# Side-chain replacements in a minibinder against a bacterial GIY-YIG nuclease family protein

The target was a GIY-YIG nuclease family protein from bacteria.

Target sequence: MEGLYSVYMVRCSDGSLYTGYTVDVARRVASHNAGTGARYTRSRRPVSLAAEAAFPTRHEAMRAEALIKRLDRAEKLALTRLYGVDPDRFRAAVAALIA

Starting binder sequence: SSEEEEAQMARALARAGPETERNAEIYFVVRMAELGMPAREALRLFRRNRRIIEAFERGAGLPRRERIFAIRGEIERWVEENADRIREEVRAAQ

Predicted structure:
Amino acid sequence: MEGLYSVYMVRCSDGSLYTGYTVDVARRVASHNAGTGARYTRSRRPVSLAAEAAFPTRHEAMRAEALIKRLDRAEKLALTRLYGVDPDRFRAAVAALIA
Amino acid sequence: SSEEEEAQMARALARAGPETERNAEIYFVVRMAELGMPAREALRLFRRNRRIIEAFERGAGLPRRERIFAIRGEIERWVEENADRIREEVRAAQ
């Protein structure tokens, strides 16, 4: 079974945003909250899911991660707001932007 | 004409640099997606939007960070002014 590759964003306890990709978003978020996820999030727990989108290939998820990581805070917040409005629109927008 | 607008936008984007253009484009697409506009339509609108073209031109003499803020501010103003109309148009198209 081929897994889906997801880009995701979490909101940290200090209000900052962290971006990554994974094959299992729920497990990855739990790892962050357990302190075994990433150095950045370890001191900024708890974290909560702010956005996610699944792609068929690892390259797409990696390109989405790279796209999001280069954004400033206002742009990242706009993406998380879009996800809150409609996760499908979030995915479609990210997909069009990495194409 | 639309050819003149496209040429004007191309000159403005070249002066702003690819990173400034890309960030503004992403921001516009995201804000329009919040209103329900498809991403491809938003990309087309971005490249022909007189308000955005003028914002790039006005920012040409500013440092990059100031240009980005100015352009984003104009996008926000345009979105606020047009949001209800765009939502109506999107609903009517469904």

All structures and binding outcomes described here were predicted by computation, and none was measured in an assay.

Candidate 1. If tested, V30M would be expected to fall far behind the parent sequence, here the starting binder. Val30, in binder helix 2, sat against the target's Ala78, Leu79 and Leu82, whereas the methionine variant could not be placed reliably on the target. Methionine is also hydrophobic, so its greater length was the likely difficulty at a site that fitted a compact side chain.

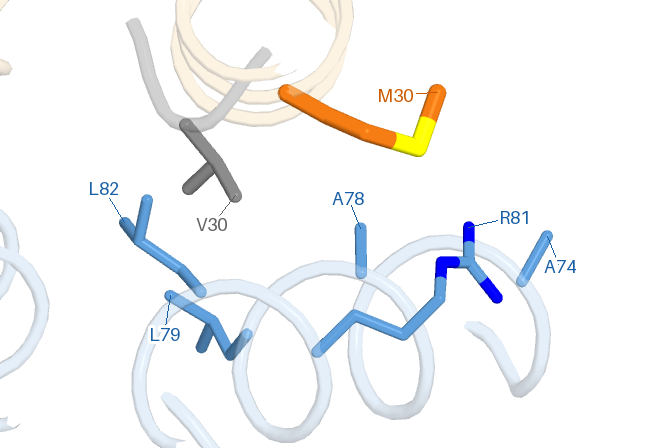
V30M near target Ala78, Leu79 and Leu82, with the old side chain in gray, the new one in orange and target residues in blue. Here and below, any dashes link polar atoms that lie close in one sampled model; the text goes by what most predictions agree on, which may be fewer bonds.

Candidate 2. For R22M, the predicted consequence was poorer binding. Arg22, in binder helix 2, lay against target Leu97 and hydrogen-bonded to its backbone, although it was close to the like charge of target Arg70. Methionine instead touched target Arg70 and Leu71, and binder Asn23 gained a hydrogen bond to the backbone of target Asp72. These gains and the relief of repulsion apparently did not repay the lost hold on Leu97.

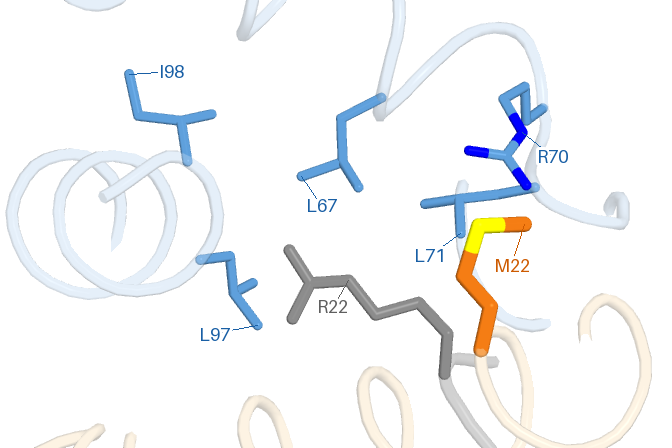
R22M with target Leu67, Arg70, Leu71 and Leu97.

Candidate 3. The R22S variant, set against the parent sequence, was predicted to be a much weaker binder. No dependable bound arrangement emerged. Serine, like methionine, removed the charge near target Arg70, but it was probably too short either to reach target Leu97 or to offer other packing in exchange.

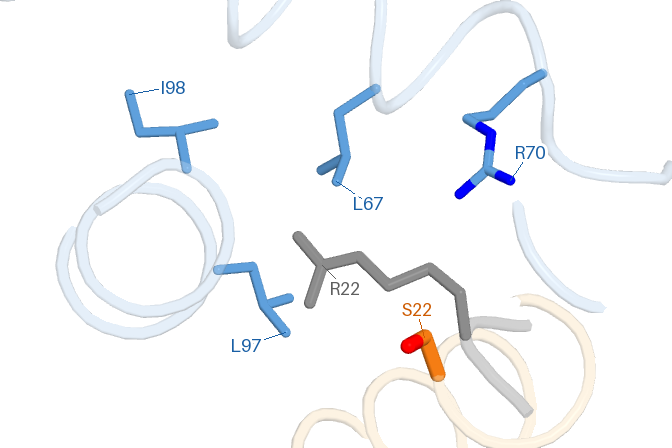
R22S laid onto the parent's pose, beside target Leu67, Arg70 and Leu97.

Candidate 4. Owing to L35F, the modelled complex weakened greatly. Leu35 of binder helix 2 only grazed target Arg89, yet with phenylalanine there the binder's position became uncertain. So slight a contact did not explain the loss, though the ring may have disturbed the binder's own packing.

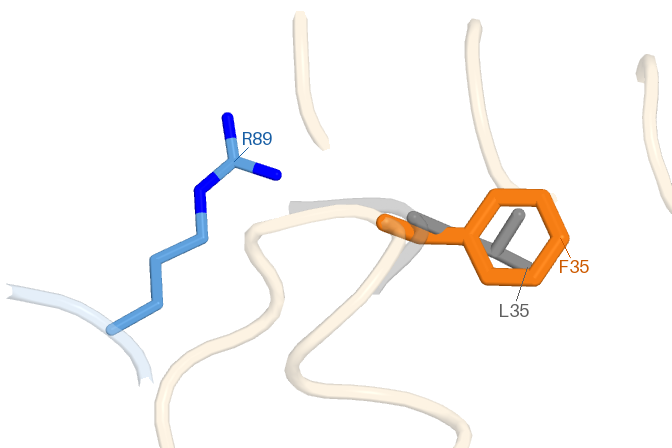
L35F superimposed on the parent's pose, with target Arg89.

Candidate 5. In a test, A33L would be expected to trail the parent sequence by a wide margin. Ala33, in binder helix 2, rested against target Leu82 while its backbone hydrogen-bonded to target Arg89. Leucine gave no convincing complex, suggesting that the helix approached the target too closely here to admit a bulky group.

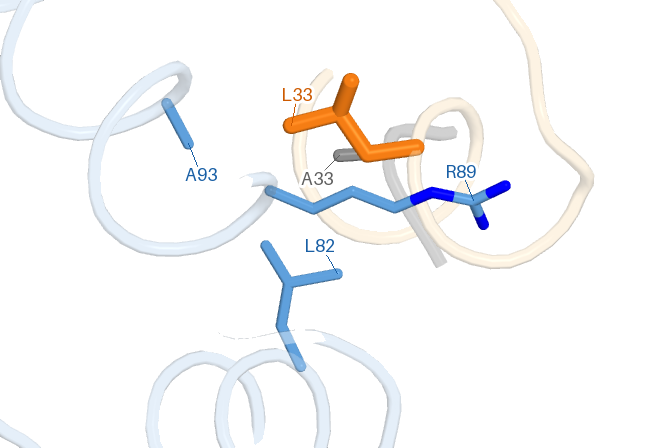
A33L with target Leu82, Arg89 and Ala93.

Candidate 6. The computed effect of R31D was a sharp decline in binding. Arg31 of binder helix 2 stood near target Arg81, so a negative charge might have turned repulsion into attraction, but the variant had no well-defined placement. The contacts did not account for this; aspartate's poor tendency to form helices was one possible cause.

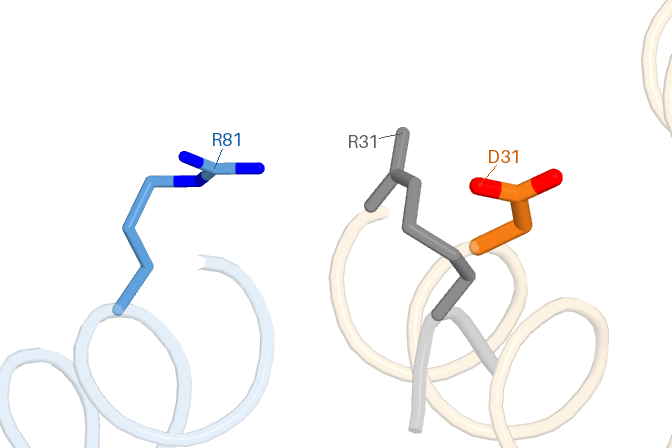
R31D beside target Arg81.

Candidate 7. Compared with the parent sequence, I26F/R72L was a far weaker binder in the prediction. Ile26, in binder helix 2, had nestled among target Leu67, Leu71 and Leu97. Arg72, in binder helix 5, had touched target Ala74 and formed salt bridges with target Asp72 and Glu75. The variant could not be positioned with confidence. Crowding by the ring and loss of the charge pairing were both plausible causes, and their effects could not be separated.

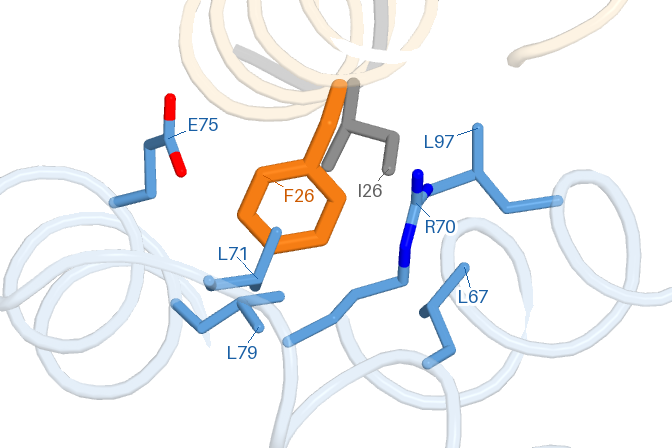
I26F laid onto the parent's pose, among target Leu67, Leu71, Leu79 and Leu97.

Candidate 8. With A33G, the complex was predicted to loosen considerably. The binder's backbone hydrogen bond to target Arg89 survived, but the contact with target Leu82 disappeared along with the methyl group. Glycine also tends to destabilize helices. Taken with A33L, this suggested that the position needed a side chain, but only a very small one.

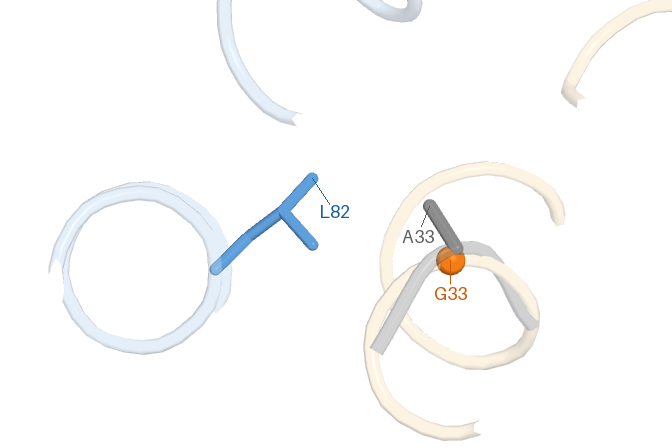
A33G next to target Leu82.

Candidate 9. Were A33L/G61D tested, it would be expected to finish far below the parent sequence. Gly61 lay in a binder loop without lasting contact with the target, and the variant found no reliable binding mode. Since A33L alone had behaved similarly, crowding near target Leu82 could have sufficed, and the effect of G61D remained unknown.

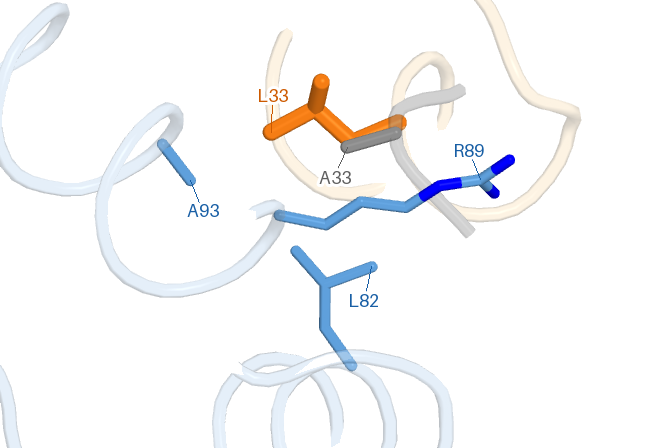
The A33L replacement of A33L/G61D, with target Leu82, Arg89 and Ala93.

Candidate 10. For N23D, the calculation indicated much worse binding. Asn23 of binder helix 2 lay against target Glu75, and the aspartate variant yielded no trustworthy complex. The two side chains are nearly the same shape, so the likeliest cause was the new negative charge beside an acidic part of the target.

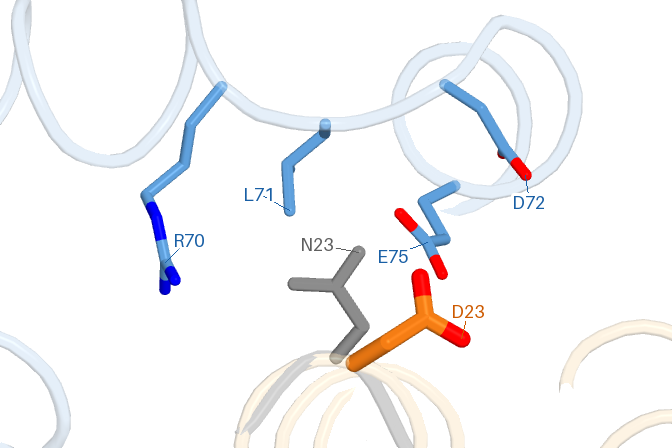
N23D superimposed on the parent's pose, near target Leu71, Asp72 and Glu75.

Candidate 11. The I26V variant, set against the parent sequence, was predicted to be a much stronger binder. Valine kept the contacts with target Leu71 and Leu97, gave up Leu67, and reached Glu75 and Leu79. Binder Arg22 now met target Leu67, binder Leu43 met target Ala96, and binder Arg64 formed a salt bridge with target Asp72. The bridges from binder Glu34 to target Arg81 and from binder Arg72 to target Asp72 were lost. Removing one carbon apparently let helix 2 settle more snugly among the target's leucines. I26V was carried forward in the parent sequence.

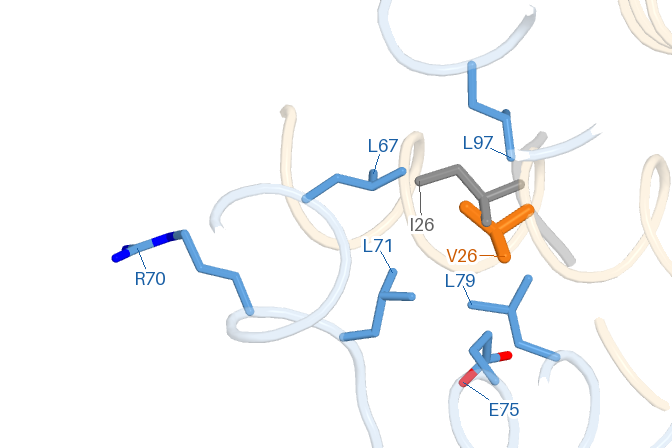
I26V among target Leu67, Leu71, Glu75, Leu79 and Leu97.

Candidate 12. Owing to A33L, now made alongside binder Val26, the predicted complex became far weaker. Binder Ala33 still adjoined target Leu82 and Arg89 in the parent, and leucine again left the binding mode unresolved. The rearranged interface seemed to offer no more room here than before.

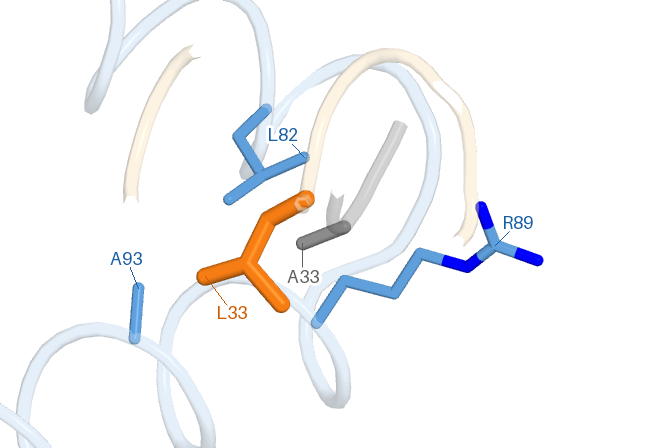
A33L in the Val26 binder, with target Leu82, Arg89 and Ala93.

Candidate 13. If assayed, A33L/I68N would be expected to come out far behind the parent sequence. Ile68, in binder helix 5, had only brushed target Asp72. No credible complex was obtained in which to judge the asparagine, and the leucine at binder position 33 was probably enough to explain the result.

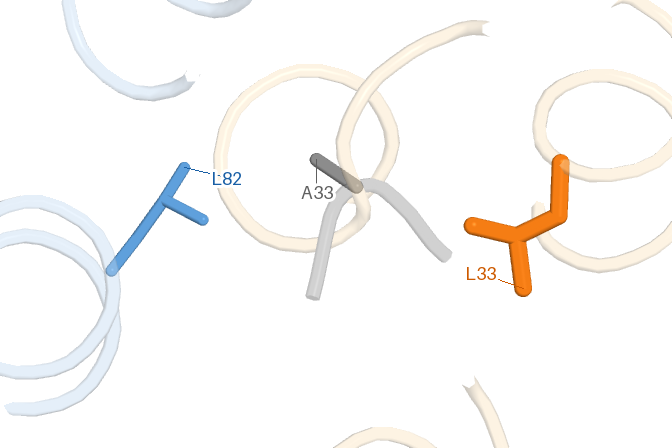
The A33L replacement of A33L/I68N, laid onto the parent's pose beside target Leu82.

Candidate 14. The predicted consequence of I68N alone was a large loss of binding. Asparagine made no persistent contact with the target. Binder Val26 lost its contact with target Glu75, and binder Arg64 its bridge to target Asp72, while the earlier bridges from binder Glu34 and Arg72 to target Arg81 and Asp72, respectively, returned. The interface thus appeared to slip partway back toward its starting arrangement.

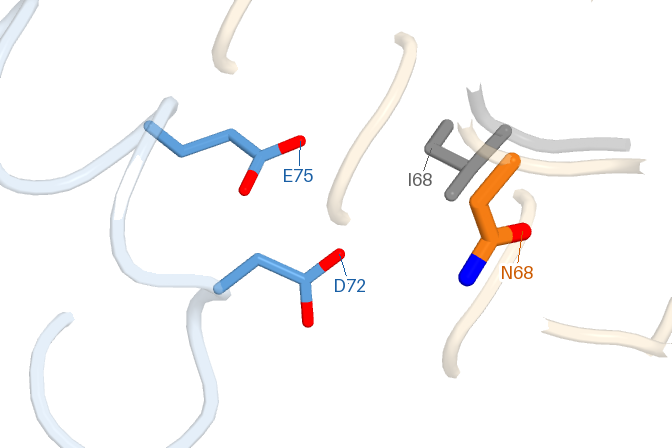
I68N near target Asp72 and Glu75.

Candidate 15. Relative to the parent sequence, R40E was computed to bind much more weakly. Arg40 of binder helix 3 made only glancing contact with target Ala96, but reversing its charge left the binder without a settled position. That contact offered little explanation; longer-range electrostatics or interactions within the binder may have been involved.

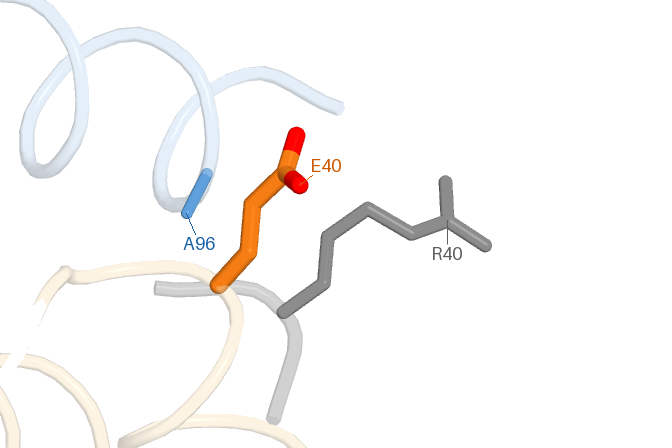
R40E beside target Ala96.

Candidate 16. Owing to L13A/I68N, the modelled complex strengthened. Binder Asn68 now hydrogen-bonded to target Asp72, which isoleucine could not do. Position 13, in binder helix 1, made no sustained target contact as either leucine or alanine. Because I68N alone had fared poorly in the same parent, L13A seemed to act indirectly, perhaps by shifting the binder's helices so that the amide could reach the carboxylate. L13A was not examined alone, and both replacements were carried forward with I26V.

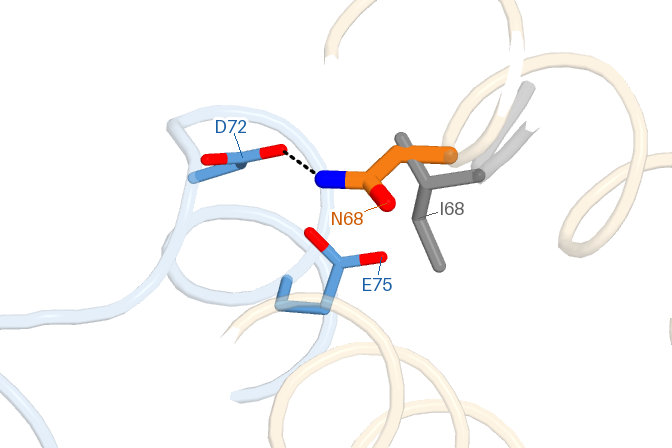
The I68N replacement of L13A/I68N, with target Asp72 and Glu75.

Candidate 17. On testing, E19V/R72A would be expected to lag far behind the parent sequence. Glu19 of binder helix 2 had formed a salt bridge with target Arg70, whereas valine merely skimmed target Glu75. Binder Arg72 had paired with target Glu75 and leaned on target Ala74, and alanine did neither. Binder Arg22 also lost target Leu67, and binder Asn23 lost its hold on target Asp72. The charge pairs probably helped to align the interface, although neither replacement could be blamed individually.

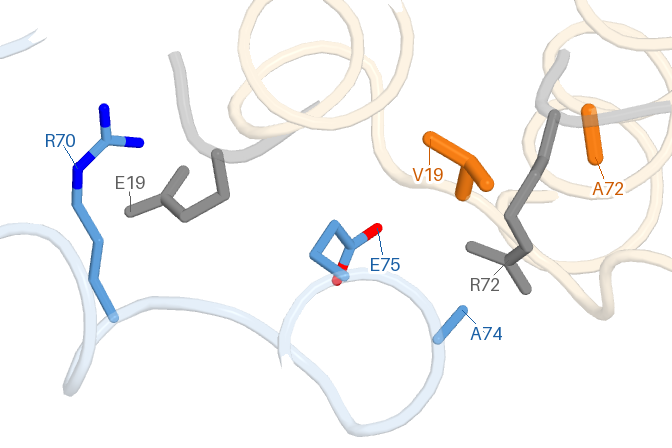
E19V/R72A with target Arg70, Ala74 and Glu75.

Candidate 18. For Y27R/V29L, both in binder helix 2, the prediction was that binding worsened. Tyr27 had covered target Glu75 and Ala78; arginine formed a salt bridge with Glu75 but left Ala78. Leucine at position 29 touched target Ala93 and Leu97, as valine had. Binder Phe56 gained contact with target Glu75, but binder Asn68 lost its hydrogen bond and binder Arg72 lost target Ala74 and Glu75. The new arginine may have competed with helix 5 for the acidic patch, though the larger leucine could also have contributed.

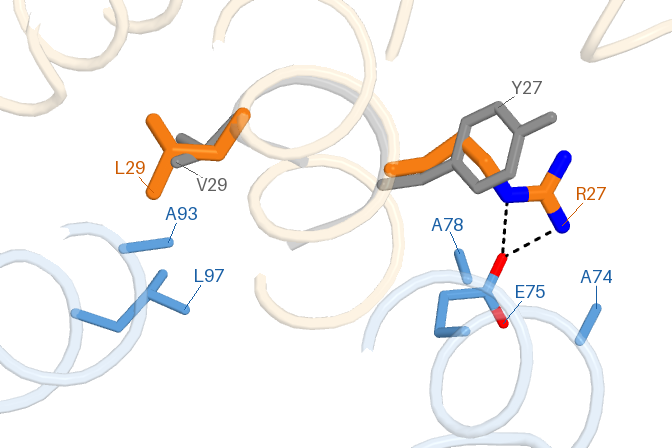
Y27R/V29L with target Glu75, Ala78, Ala93 and Leu97.

Candidate 19. The R22W/V30F variant, set against the parent sequence, was predicted to be a far weaker binder. Binder Arg22 had lain along target Leu67, and binder Val30 against target Ala78, Leu79 and Leu82. With both aromatic groups present, no reliable complex emerged. Overfilling position 30 would agree with the V30M result, but the tryptophan might have been harmful too.

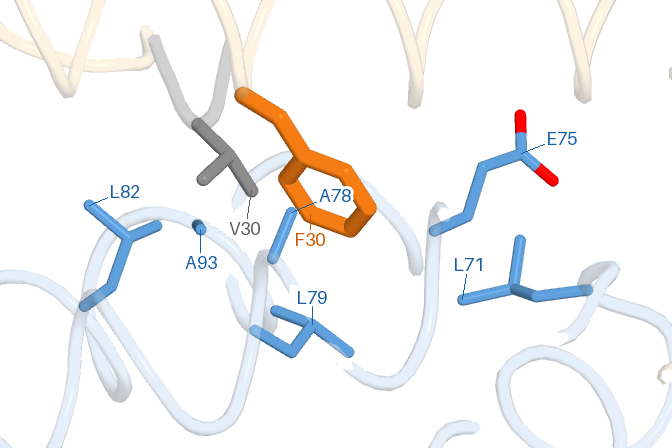
The V30F replacement of R22W/V30F, near target Ala78, Leu79 and Leu82.

The best design overall was candidate 16, which carried L13A/I26V/I68N and was predicted to bind far better than the starting binder, with a confidently modelled interface.

Final binder sequence: SSEEEEAQMARAAARAGPETERNAEVYFVVRMAELGMPAREALRLFRRNRRIIEAFERGAGLPRRERNFAIRGEIERWVEENADRIREEVRAAQ

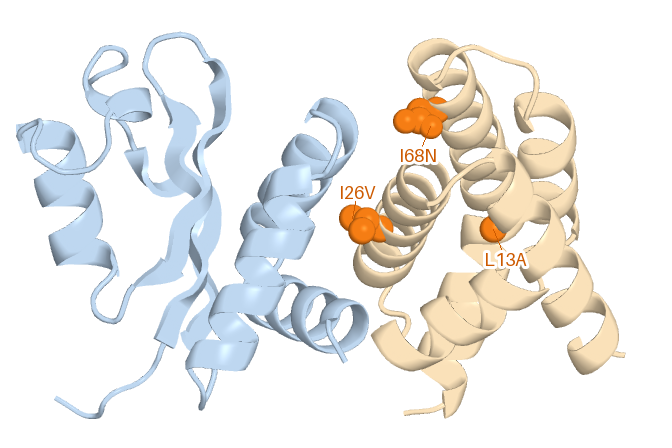
The whole final complex, with the target in pale blue, the binder in pale orange and the L13A/I26V/I68N side chains as orange spheres.

The predictions favored a binder whose helix 2 presented compact nonpolar side chains to the target's leucine-rich surface. Binder Val26 fitted against target Leu71, Leu79 and Leu97, binder Val30 against target Ala78, Leu79 and Leu82, and binder Ala33 against target Leu82, with the binder's Tyr27 and Val29 on either flank. Around this core, the preferred design matched the target's charged residues with polar partners: Glu19 for target Arg70, a neutral Asn23 beside target Asp72 and Glu75, and Arg64, Asn68 and Arg72 from helix 5 for the same acidic patch. Binder Asn68 was favored only in the company of Ala13, and arginine remained the best residue tried at binder position 22.

The changes to avoid in the binder, according to the predictions, were added bulk at positions 26, 30 and 33, glycine at 33, a negative charge at 23, and joint removal of the salt bridges at 19 and 72. Neither a nearby like charge nor a marginal contact made a residue safe to replace, since the binder's Arg31, Leu35 and Arg40 were each preferred to the alternative tried.